The target is the probable dual-specificity RNA methyltransferase RlmN from Lentisphaerota.

Target sequence: MRRTTTSIRPGSKRNAKNWSSPLSVEVPKKPFLAGSLREELAAWCVKECMAKFRANQIAEWLYKHGVIDPAEMKNLPLPLRGMLDSRFYAPGSRVTETAGTPGGTEKLLLELFDGETIEMVLIPGREERLTFCLSTQVGCPVQCLFCASGRGGLVRNLSAGEMVEEFLLGSRRAGRRPDNIVFMGIGEGLLNFDELQKTLHILSAPEYFGMSPRRITVSTSGYVPGMLKFAELGKEYTLAISLHAPDDDTRAKIIPGKVRYPISEIMAAADRYLEKAGRMVTLEYTLLDGINDSPAAAQKMARLAREHHAKINLIPYNATDSKFRRPSPKAIAEFEKMISDAGAHVTVRTERGSENAAACGQLRARHGKHRAEKN

Starting minibinder: GDDDDEFTDEDREILEIFQAEFPDDPLLQFVLRAFENGDIEGFVPAFLIFFKSWTAKIFFKYFS

In silico complex, binder last:
Amino acid sequence: MRRTTTSIRPGSKRNAKNWSSPLSVEVPKKPFLAGSLREELAAWCVKECMAKFRANQIAEWLYKHGVIDPAEMKNLPLPLRGMLDSRFYAPGSRVTETAGTPGGTEKLLLELFDGETIEMVLIPGREERLTFCLSTQVGCPVQCLFCASGRGGLVRNLSAGEMVEEFLLGSRRAGRRPDNIVFMGIGEGLLNFDELQKTLHILSAPEYFGMSPRRITVSTSGYVPGMLKFAELGKEYTLAISLHAPDDDTRAKIIPGKVRYPISEIMAAADRYLEKAGRMVTLEYTLLDGINDSPAAAQKMARLAREHHAKINLIPYNATDSKFRRPSPKAIAEFEKMISDAGAHVTVRTERGSENAAACGQLRARHGKHRAEKN
Amino acid sequence: GDDDDEFTDEDREILEIFQAEFPDDPLLQFVLRAFENGDIEGFVPAFLIFFKSWTAKIFFKYFS
């Protein structure tokens, strides 16, 4: 029985458009210094009647030393530093707020060149590992008059410059570069393929930051056209798929039909990724009580993972008192066990490390304390 | 043939669940405006971005 609601109504057919149309992009008044390719810097130097070796100096500051601000580029002549500062955003973004504890997980709020905001997260791990969680799009409130005056609500892609600035500003905040990057912040990165591809190149290529592609994860909701483009890069990036259901009927309970691809098409794209990149994909599965946590769902997920050589990462929902509910610990454990017994690779994101006999109490206390204190 | 260019009752039901769960989420409010205006072209990328952001927040809580 459909419940009448006053807040949600379908709009007019006159406003319907192809869902594949690109998001609007805010055009900056000047280019970003961070995220400029070496050849783009060289072309700029030639245009400004400067020797090409100046582009190499600038690129070394950006990509070897992690310095964006021209005032810090001390081996450059003062006039060149002035030109860089006036002709580029360097940087266009700034950290405006932080939340978290020193040495623990920190969330950074970044204000972008146009006044919009995004979040990124610095995530410490075991053995002094550091992961950055980066965003690929803006999702800003309509009422942010200073940030986007005159535009109304804004959903837009980030430029490669903005994403490289996330990496560099995060690195400056942390005092070091991350070991891993996950594009699991705001956005569906494969909708922003061209800018994401440029960013991935700058993050991974030896003449730039030189991170191993294996340490960079791109996450997707199953946007098949983007997955196919991503596969054709032929690079060993990690691909994570926010699947969250074992079949299309279950997936239809959480993803509208207009944005949903059949799981068979998603898994065909995952097969293409394995063929081209040589990497097993990870299927992300948020466990939701009474929706996708049945024994039958576990059996179907195990079959999908085995048939497509994929890993499963189970993520129990974080709350028990909301519209979406966390399954019982017993239901979670049984779901995991059924998948594992069926021979599929599965992990559960709960109390990592606290399940070890020697470290169980310490990590369990950290997860409980930290989650309670931060929530 | 051609997919229906209209939102369905199923689409509305999903959005009502998310609205009840996240009544003040600005990105979801953008999604809801696209829905109300019948703007499928704007709705699709906006919902994908919202959905990924929602799942990211779930994932992030396990790092804090």

Every structure and outcome here is a computed prediction, and nothing has been measured.

## Mutant 1

What does D11E + F59Y do to the starting design, our first template? Binder Asp11 touches target Pro256 and hydrogen-bonds to the Gly257 backbone, while binder Phe59 rests against target Met184 and Arg349.

The calculation favors the pair, which becomes the template. Tyr59 keeps the same neighbors. Glu11 adds a salt bridge and a backbone hydrogen bond with target Lys258. Its longer reach may explain the gain, though neither change is tested alone.

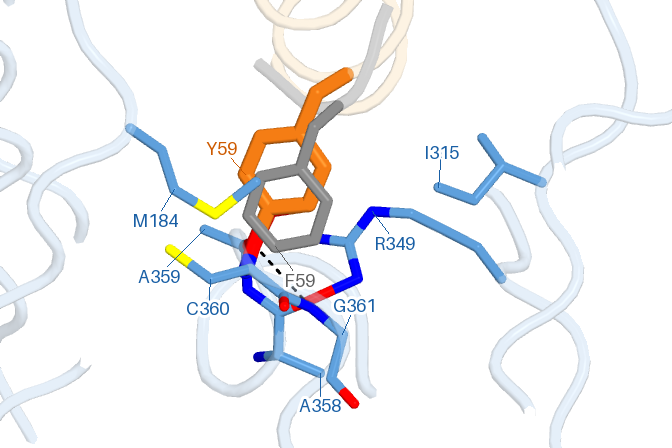
F59Y near target Met184, Ile315 and Arg349, with the old side chain gray, the new one orange and target residues blue. Here and below, any dashes link polar atoms that lie close in one sampled model; the discussion ignores those that don't recur across predictions.

## Mutant 2

How does F43W fare? Binder Phe43, in the third helix, lies against target Pro256, Lys258 and Val259.

It underperforms badly in silico. Trp43 retains Pro256 and Val259 but loses Lys258, the binder shifts, and its Lys52 gives up a hydrogen bond to the target Ser219 backbone. The larger ring probably fits this loop poorly.

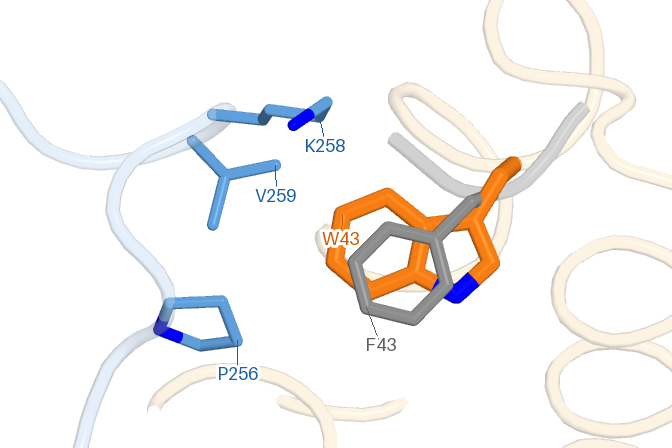
F43W beside target Pro256, Lys258 and Val259.

## Mutant 3

What follows from D24P + K52H? Binder Asp24 sits in a loop without lasting target contact. Binder Lys52 meets target Gly187 and Glu188 and hydrogen-bonds to Ser219.

This mutant is disfavored by the calculation. His52 trades the Ser219 bonds for bonds to target Glu188 and the Ser221 backbone. A long, positive lysine may suit this acidic, polar spot better, although Pro24, still out of contact, could also strain its loop.

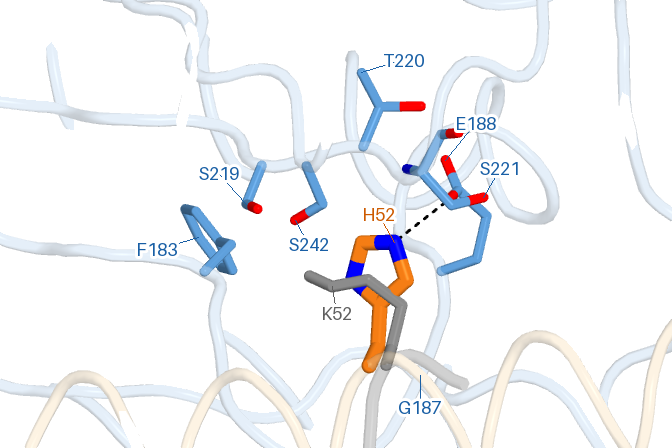
K52H among target Gly187, Glu188, Ser219 and Ser221.

## Mutant 4

What happens with F7L + F51L? Binder Phe7 leans on target Lys258, and binder Phe51 nestles among target Ser221, His244, Ile254 and Ile255.

In silico, the pair underperforms the template. Leu7 still meets Lys258, but Leu51 only grazes target Ile255 and Val259. An underfilled pocket at position 51 is the likelier cause, though the changes are not separated.

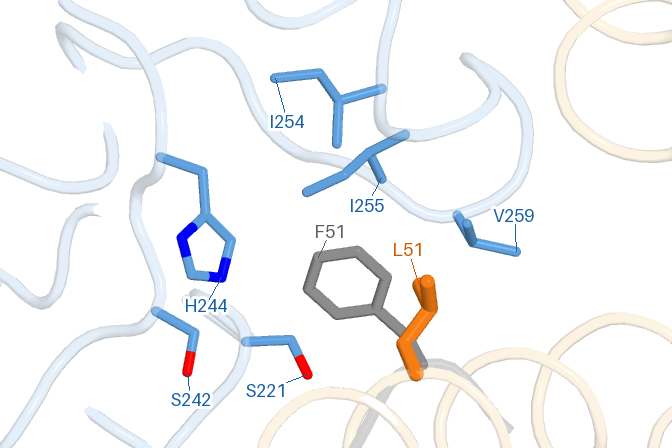
F51L with target Ser221, His244, Ile254 and Ile255.

## Mutant 5

Does R12N + F18L matter? Both sit in the binder's first helix, where Arg12 has no regular partner and Phe18 touches target Phe324.

The calculation disfavors the combination. Leu18 still reaches Phe324 and Asn12 stays clear of the target, so the contacts explain little. Losing an aromatic pairing could contribute, as could asparagine's weak tendency to form helices.

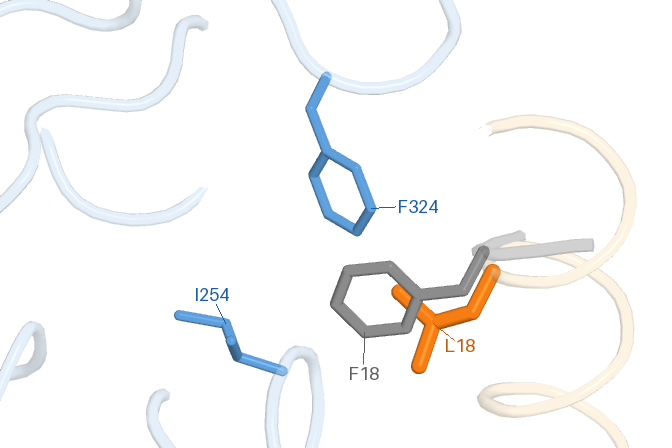
F18L near target Ile254 and Phe324.

## Mutant 6

How does E21Y + K61I compare? Binder Glu21 hydrogen-bonds to target Ser322 and the Lys323 backbone. Binder Lys61, just past the third helix, touches target Asn318.

The mutant is strongly disfavored by the calculation. Tyr21 lies along target Ser322, Lys323 and Phe324 without those hydrogen bonds, and Ile61 moves to target Val121. Either the lost polar bonds or a rearranged binder tail could be responsible.

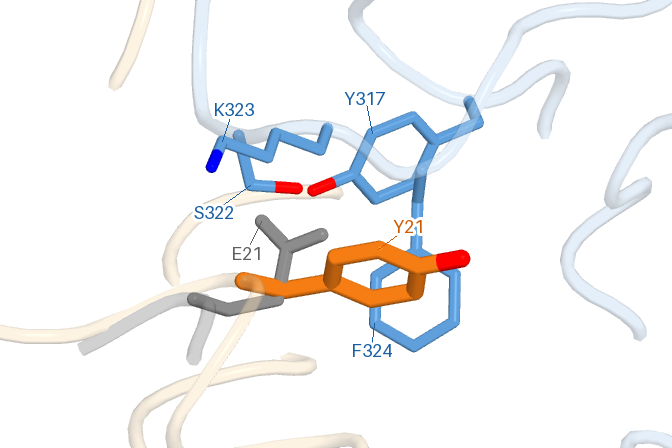
E21Y beside target Tyr317, Ser322, Lys323 and Phe324.

## Mutant 7

What about R12M + G38P? Neither binder Arg12 nor Gly38, in the loop before the third helix, keeps a contact with the target.

This pair underperforms by a wide margin in silico. No reliable binding arrangement emerges, so there are no new contacts to read. Proline may forbid a turn that glycine allows, but Met12 cannot be ruled out.

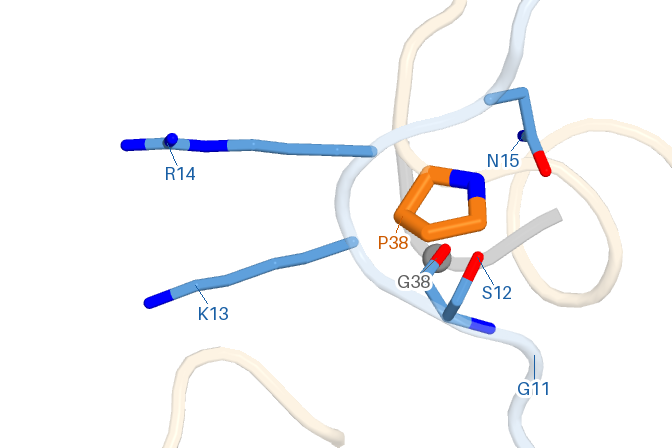
G38P laid onto the template's pose, near target Lys13, Arg14 and Asn15.

## Mutant 8

What does L48M do? Binder Leu48, in the third helix, touches target Leu191 and Val259.

The calculation finds little difference, and the template stays. Met48 keeps both neighbors and extends to target Glu188 and Tyr223, while binder Val44 loses Val259. The site seems to accept either hydrophobic side chain, with no clear reward here for extra reach.

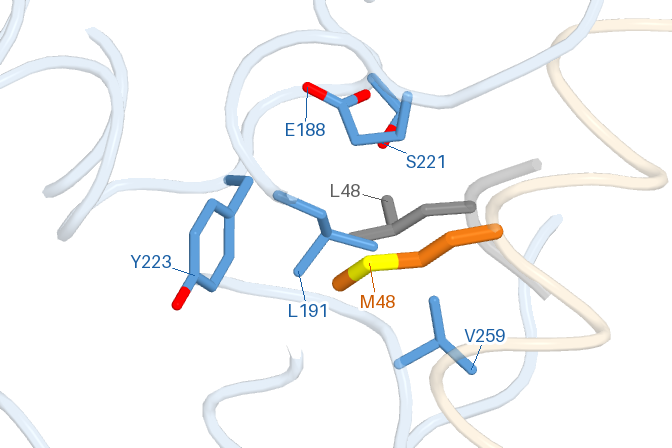
L48M among target Glu188, Leu191, Tyr223 and Val259.

## Mutant 9

Where does F18L + Y59L land? Binder Phe18 meets target Phe324, and binder Tyr59 meets target Met184 and Arg349.

It underperforms in silico. Leu18 keeps Phe324, while Leu59 keeps Met184 but exchanges Arg349 for target Ile315. A ring may suit the flat, charged end of arginine better. However, F18L also appears in mutant 5 and could account for both losses.

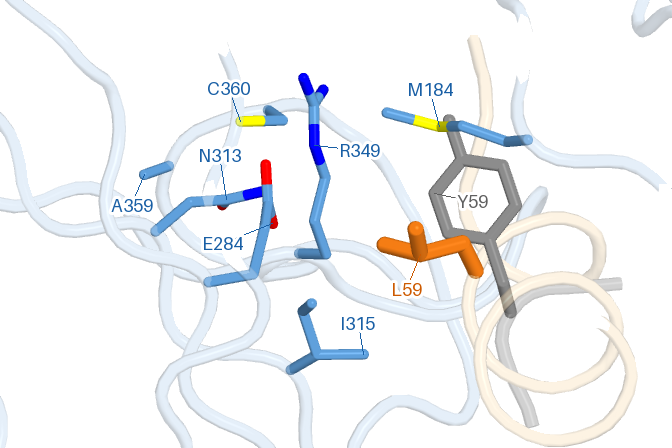
Y59L near target Met184, Ile315 and Arg349.

## Mutant 10

What comes of I14L + F47M? Binder Ile14 lies along target Lys253 through Pro256, and binder Phe47 covers target Pro256 and Val259.

The mutant performs about level with the template in silico and is not carried forward. Both new residues keep the old partners, and Leu14 also reaches target Phe324. Hydrophobic coverage may matter more than exact shape at these positions.

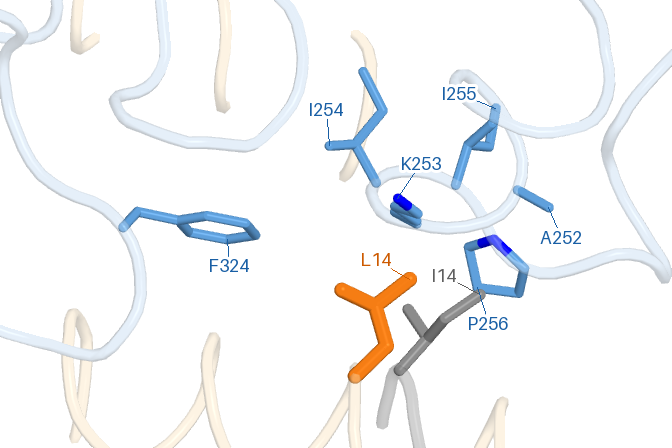
I14L along target Lys253, Ile254, Ile255 and Pro256, with Phe324 nearby.

## Mutant 11

Does F63Y make a difference? Binder Phe63, in the tail, touches target Ile123 and Asn356.

It is neither favored nor disfavored by the calculation, so the template stands. Tyr63 leaves those partners and merely brushes target Thr105, Arg349, Ser354 and Glu355. This position probably contributes little to predicted binding.

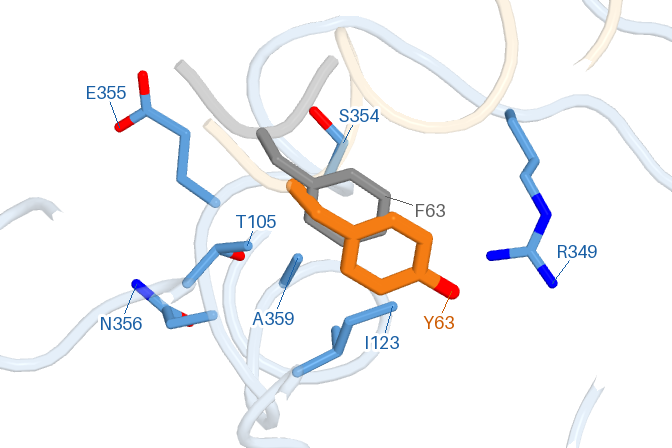
F63Y with target Thr105, Ile123, Arg349 and Asn356.

## Mutant 12

What is the effect of K61G? Binder Lys61 rests on target Asn318 as the chain leaves the third helix.

This change outperforms the template in silico, and the mutant takes its place. Gly61 has no lasting target contact, but the binder resettles. Its Tyr59 backbone now hydrogen-bonds to target Arg349, and its Lys52 to the target Gly187 backbone. Glycine's flexibility may let the helix end seat more comfortably.

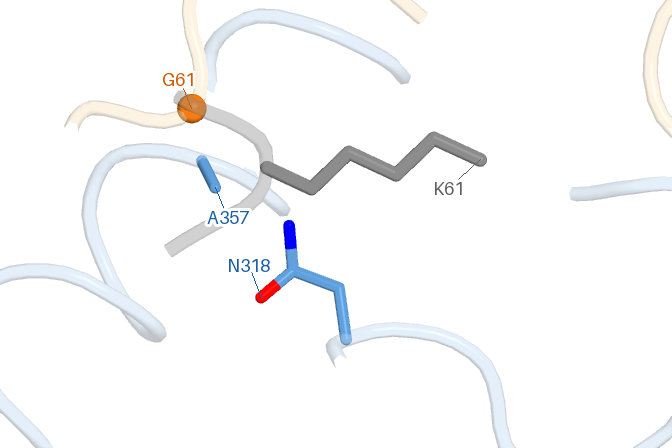
K61G near target Asn318 and Ala357.

## Mutant 13

How does E41D + F47Y turn out? Binder Glu41 has no steady partner, while binder Phe47 sits on target Pro256 and Val259.

The calculation disfavors this pair. Asp41 touches target Arg14, and Tyr47 adds a hydrogen bond to the target Ile254 backbone, so the new contacts do not explain the loss. The hydroxyl may be costly to bury, or aspartate may weaken the helix.

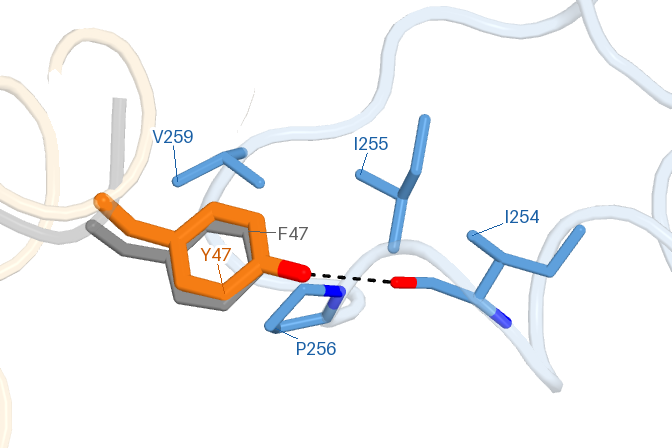
F47Y beside target Ile254, Ile255, Pro256 and Val259.

## Mutant 14

What does W54Y bring? Binder Trp54 touches target Ile254, Tyr317 and Phe324, and hydrogen-bonds to Tyr317.

In silico, it falls far below the template. Tyr54 still touches Tyr317 but loses the hydrogen bond and the other partners. Tryptophan's fused rings probably span a hydrophobic site that a single ring cannot.

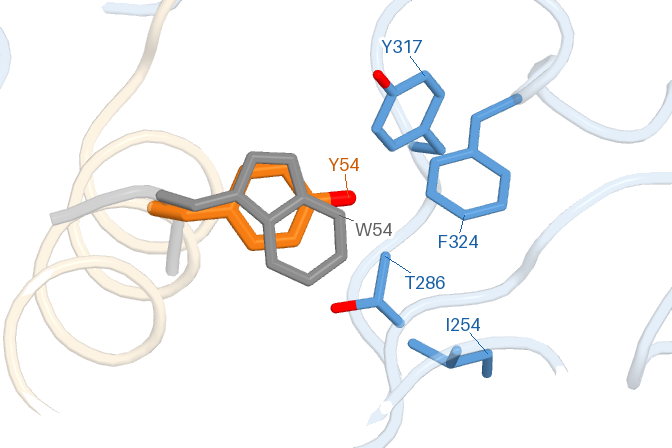
W54Y among target Ile254, Tyr317 and Phe324.

## Mutant 15

How is F60E received? Binder Phe60, at the end of the third helix, sits against target Ile123, Cys133, Val182 and Met184.

The change is disfavored by the calculation. Glu60 leaves that patch and forms a salt bridge with target Lys107. The charge pair apparently cannot repay the lost hydrophobic packing.

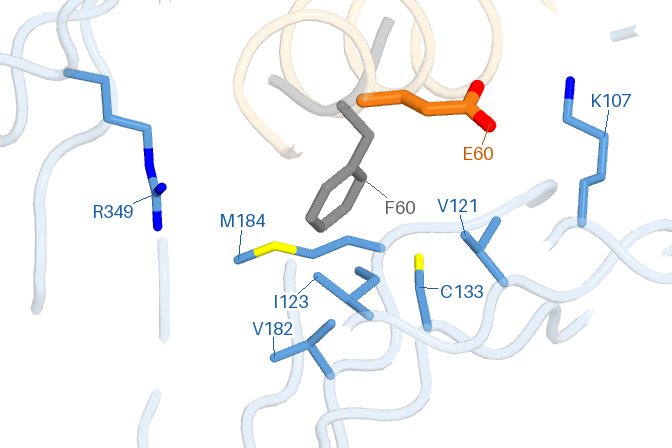
F60E with target Lys107, Ile123, Cys133, Val182 and Met184.

## Mutant 16

What results from V44I + G61R? Binder Val44 touches target Trp19, Lys258 and Val259, whereas binder Gly61 has no regular contact.

The pair underperforms in silico. Ile44 keeps the same neighbors and Arg61 reaches target Asn318, but the hydrogen bonds from binder Tyr59 to target Arg349 and binder Trp54 to target Tyr317 disappear. Restoring a long side chain at 61 may undo the benefit of glycine, though Ile44 could share the cost.

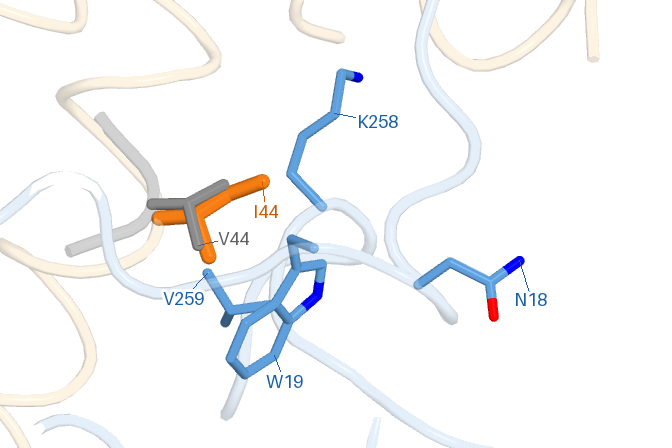
V44I near target Trp19, Lys258 and Val259.

## Mutant 17

What does F30N + L48M do? Binder Phe30, in the second helix, touches target Gly153 and Leu154. In this template, binder Leu48 meets target Trp19 and Val259.

The calculation favors the mutant, and both changes are kept. Asn30 stays by Gly153 and hydrogen-bonds to the target Gly139 backbone, while Met48 reaches target Glu188, Leu191, Tyr223 and Val259. Since L48M alone makes little difference in mutant 8, Asn30 may supply the gain by matching exposed backbone in glycine-rich loops. That earlier template differs, however, and the changes may cooperate.

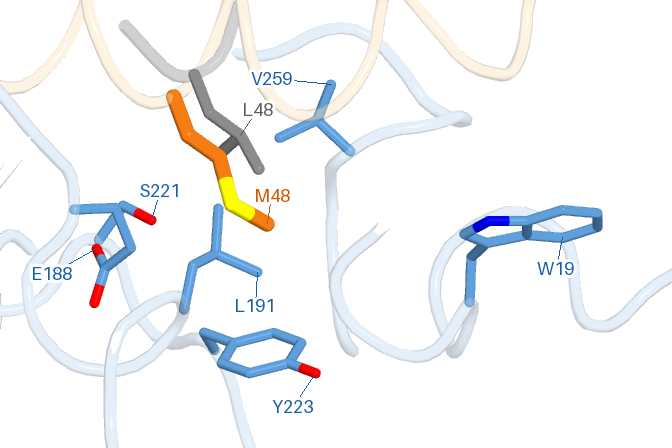
L48M among target Trp19, Glu188, Leu191, Tyr223 and Val259.

## What this target wants

The best design is mutant 17, carrying D11E + F30N + L48M + F59Y + K61G. The calculation favors it strongly over the start and predicts its interface with confidence.

Final sequence: GDDDDEFTDEEREILEIFQAEFPDDPLLQNVLRAFENGDIEGFVPAFMIFFKSWTAKIYFGYFS

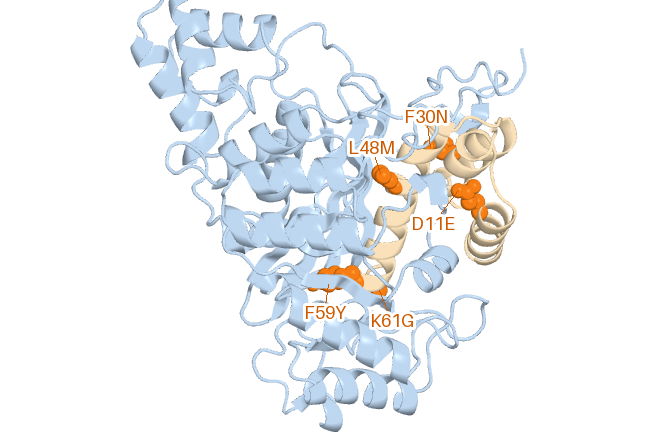
The final complex, with the target pale blue, the binder pale orange and side chains that differ from the start as orange spheres.

The predictions favor an interface built on the hydrophobic face of the binder's third helix. Single changes give the clearest support to Trp54 against target Ile254, Tyr317 and Phe324, to Phe43 against target Pro256 and Val259, and to Phe60 on the patch around target Met184. Paired changes suggest keeping rings at binder positions 18, 51 and 59. Positions 14, 47 and 48 appear to accept some exchange of hydrophobic side chains.

The favored polar residues match specific partners, though each is tested only alongside another change. Binder Glu11 pairs with target Lys258, Asn30 with the Gly139 backbone, Lys52 with the Gly187 and Ser219 backbones, and Glu21 with Tyr317. At binder position 61, glycine is preferred even though it makes no lasting contact.

The predictions argue against a larger ring at 43, a smaller one at 54 and a negative charge at 60. More tentatively, they discourage bulk at 61, tyrosine at 21 or 47, and proline in place of Gly38. Throughout, they favor preserving well-filled hydrophobic sites over giving them up for a new polar contact.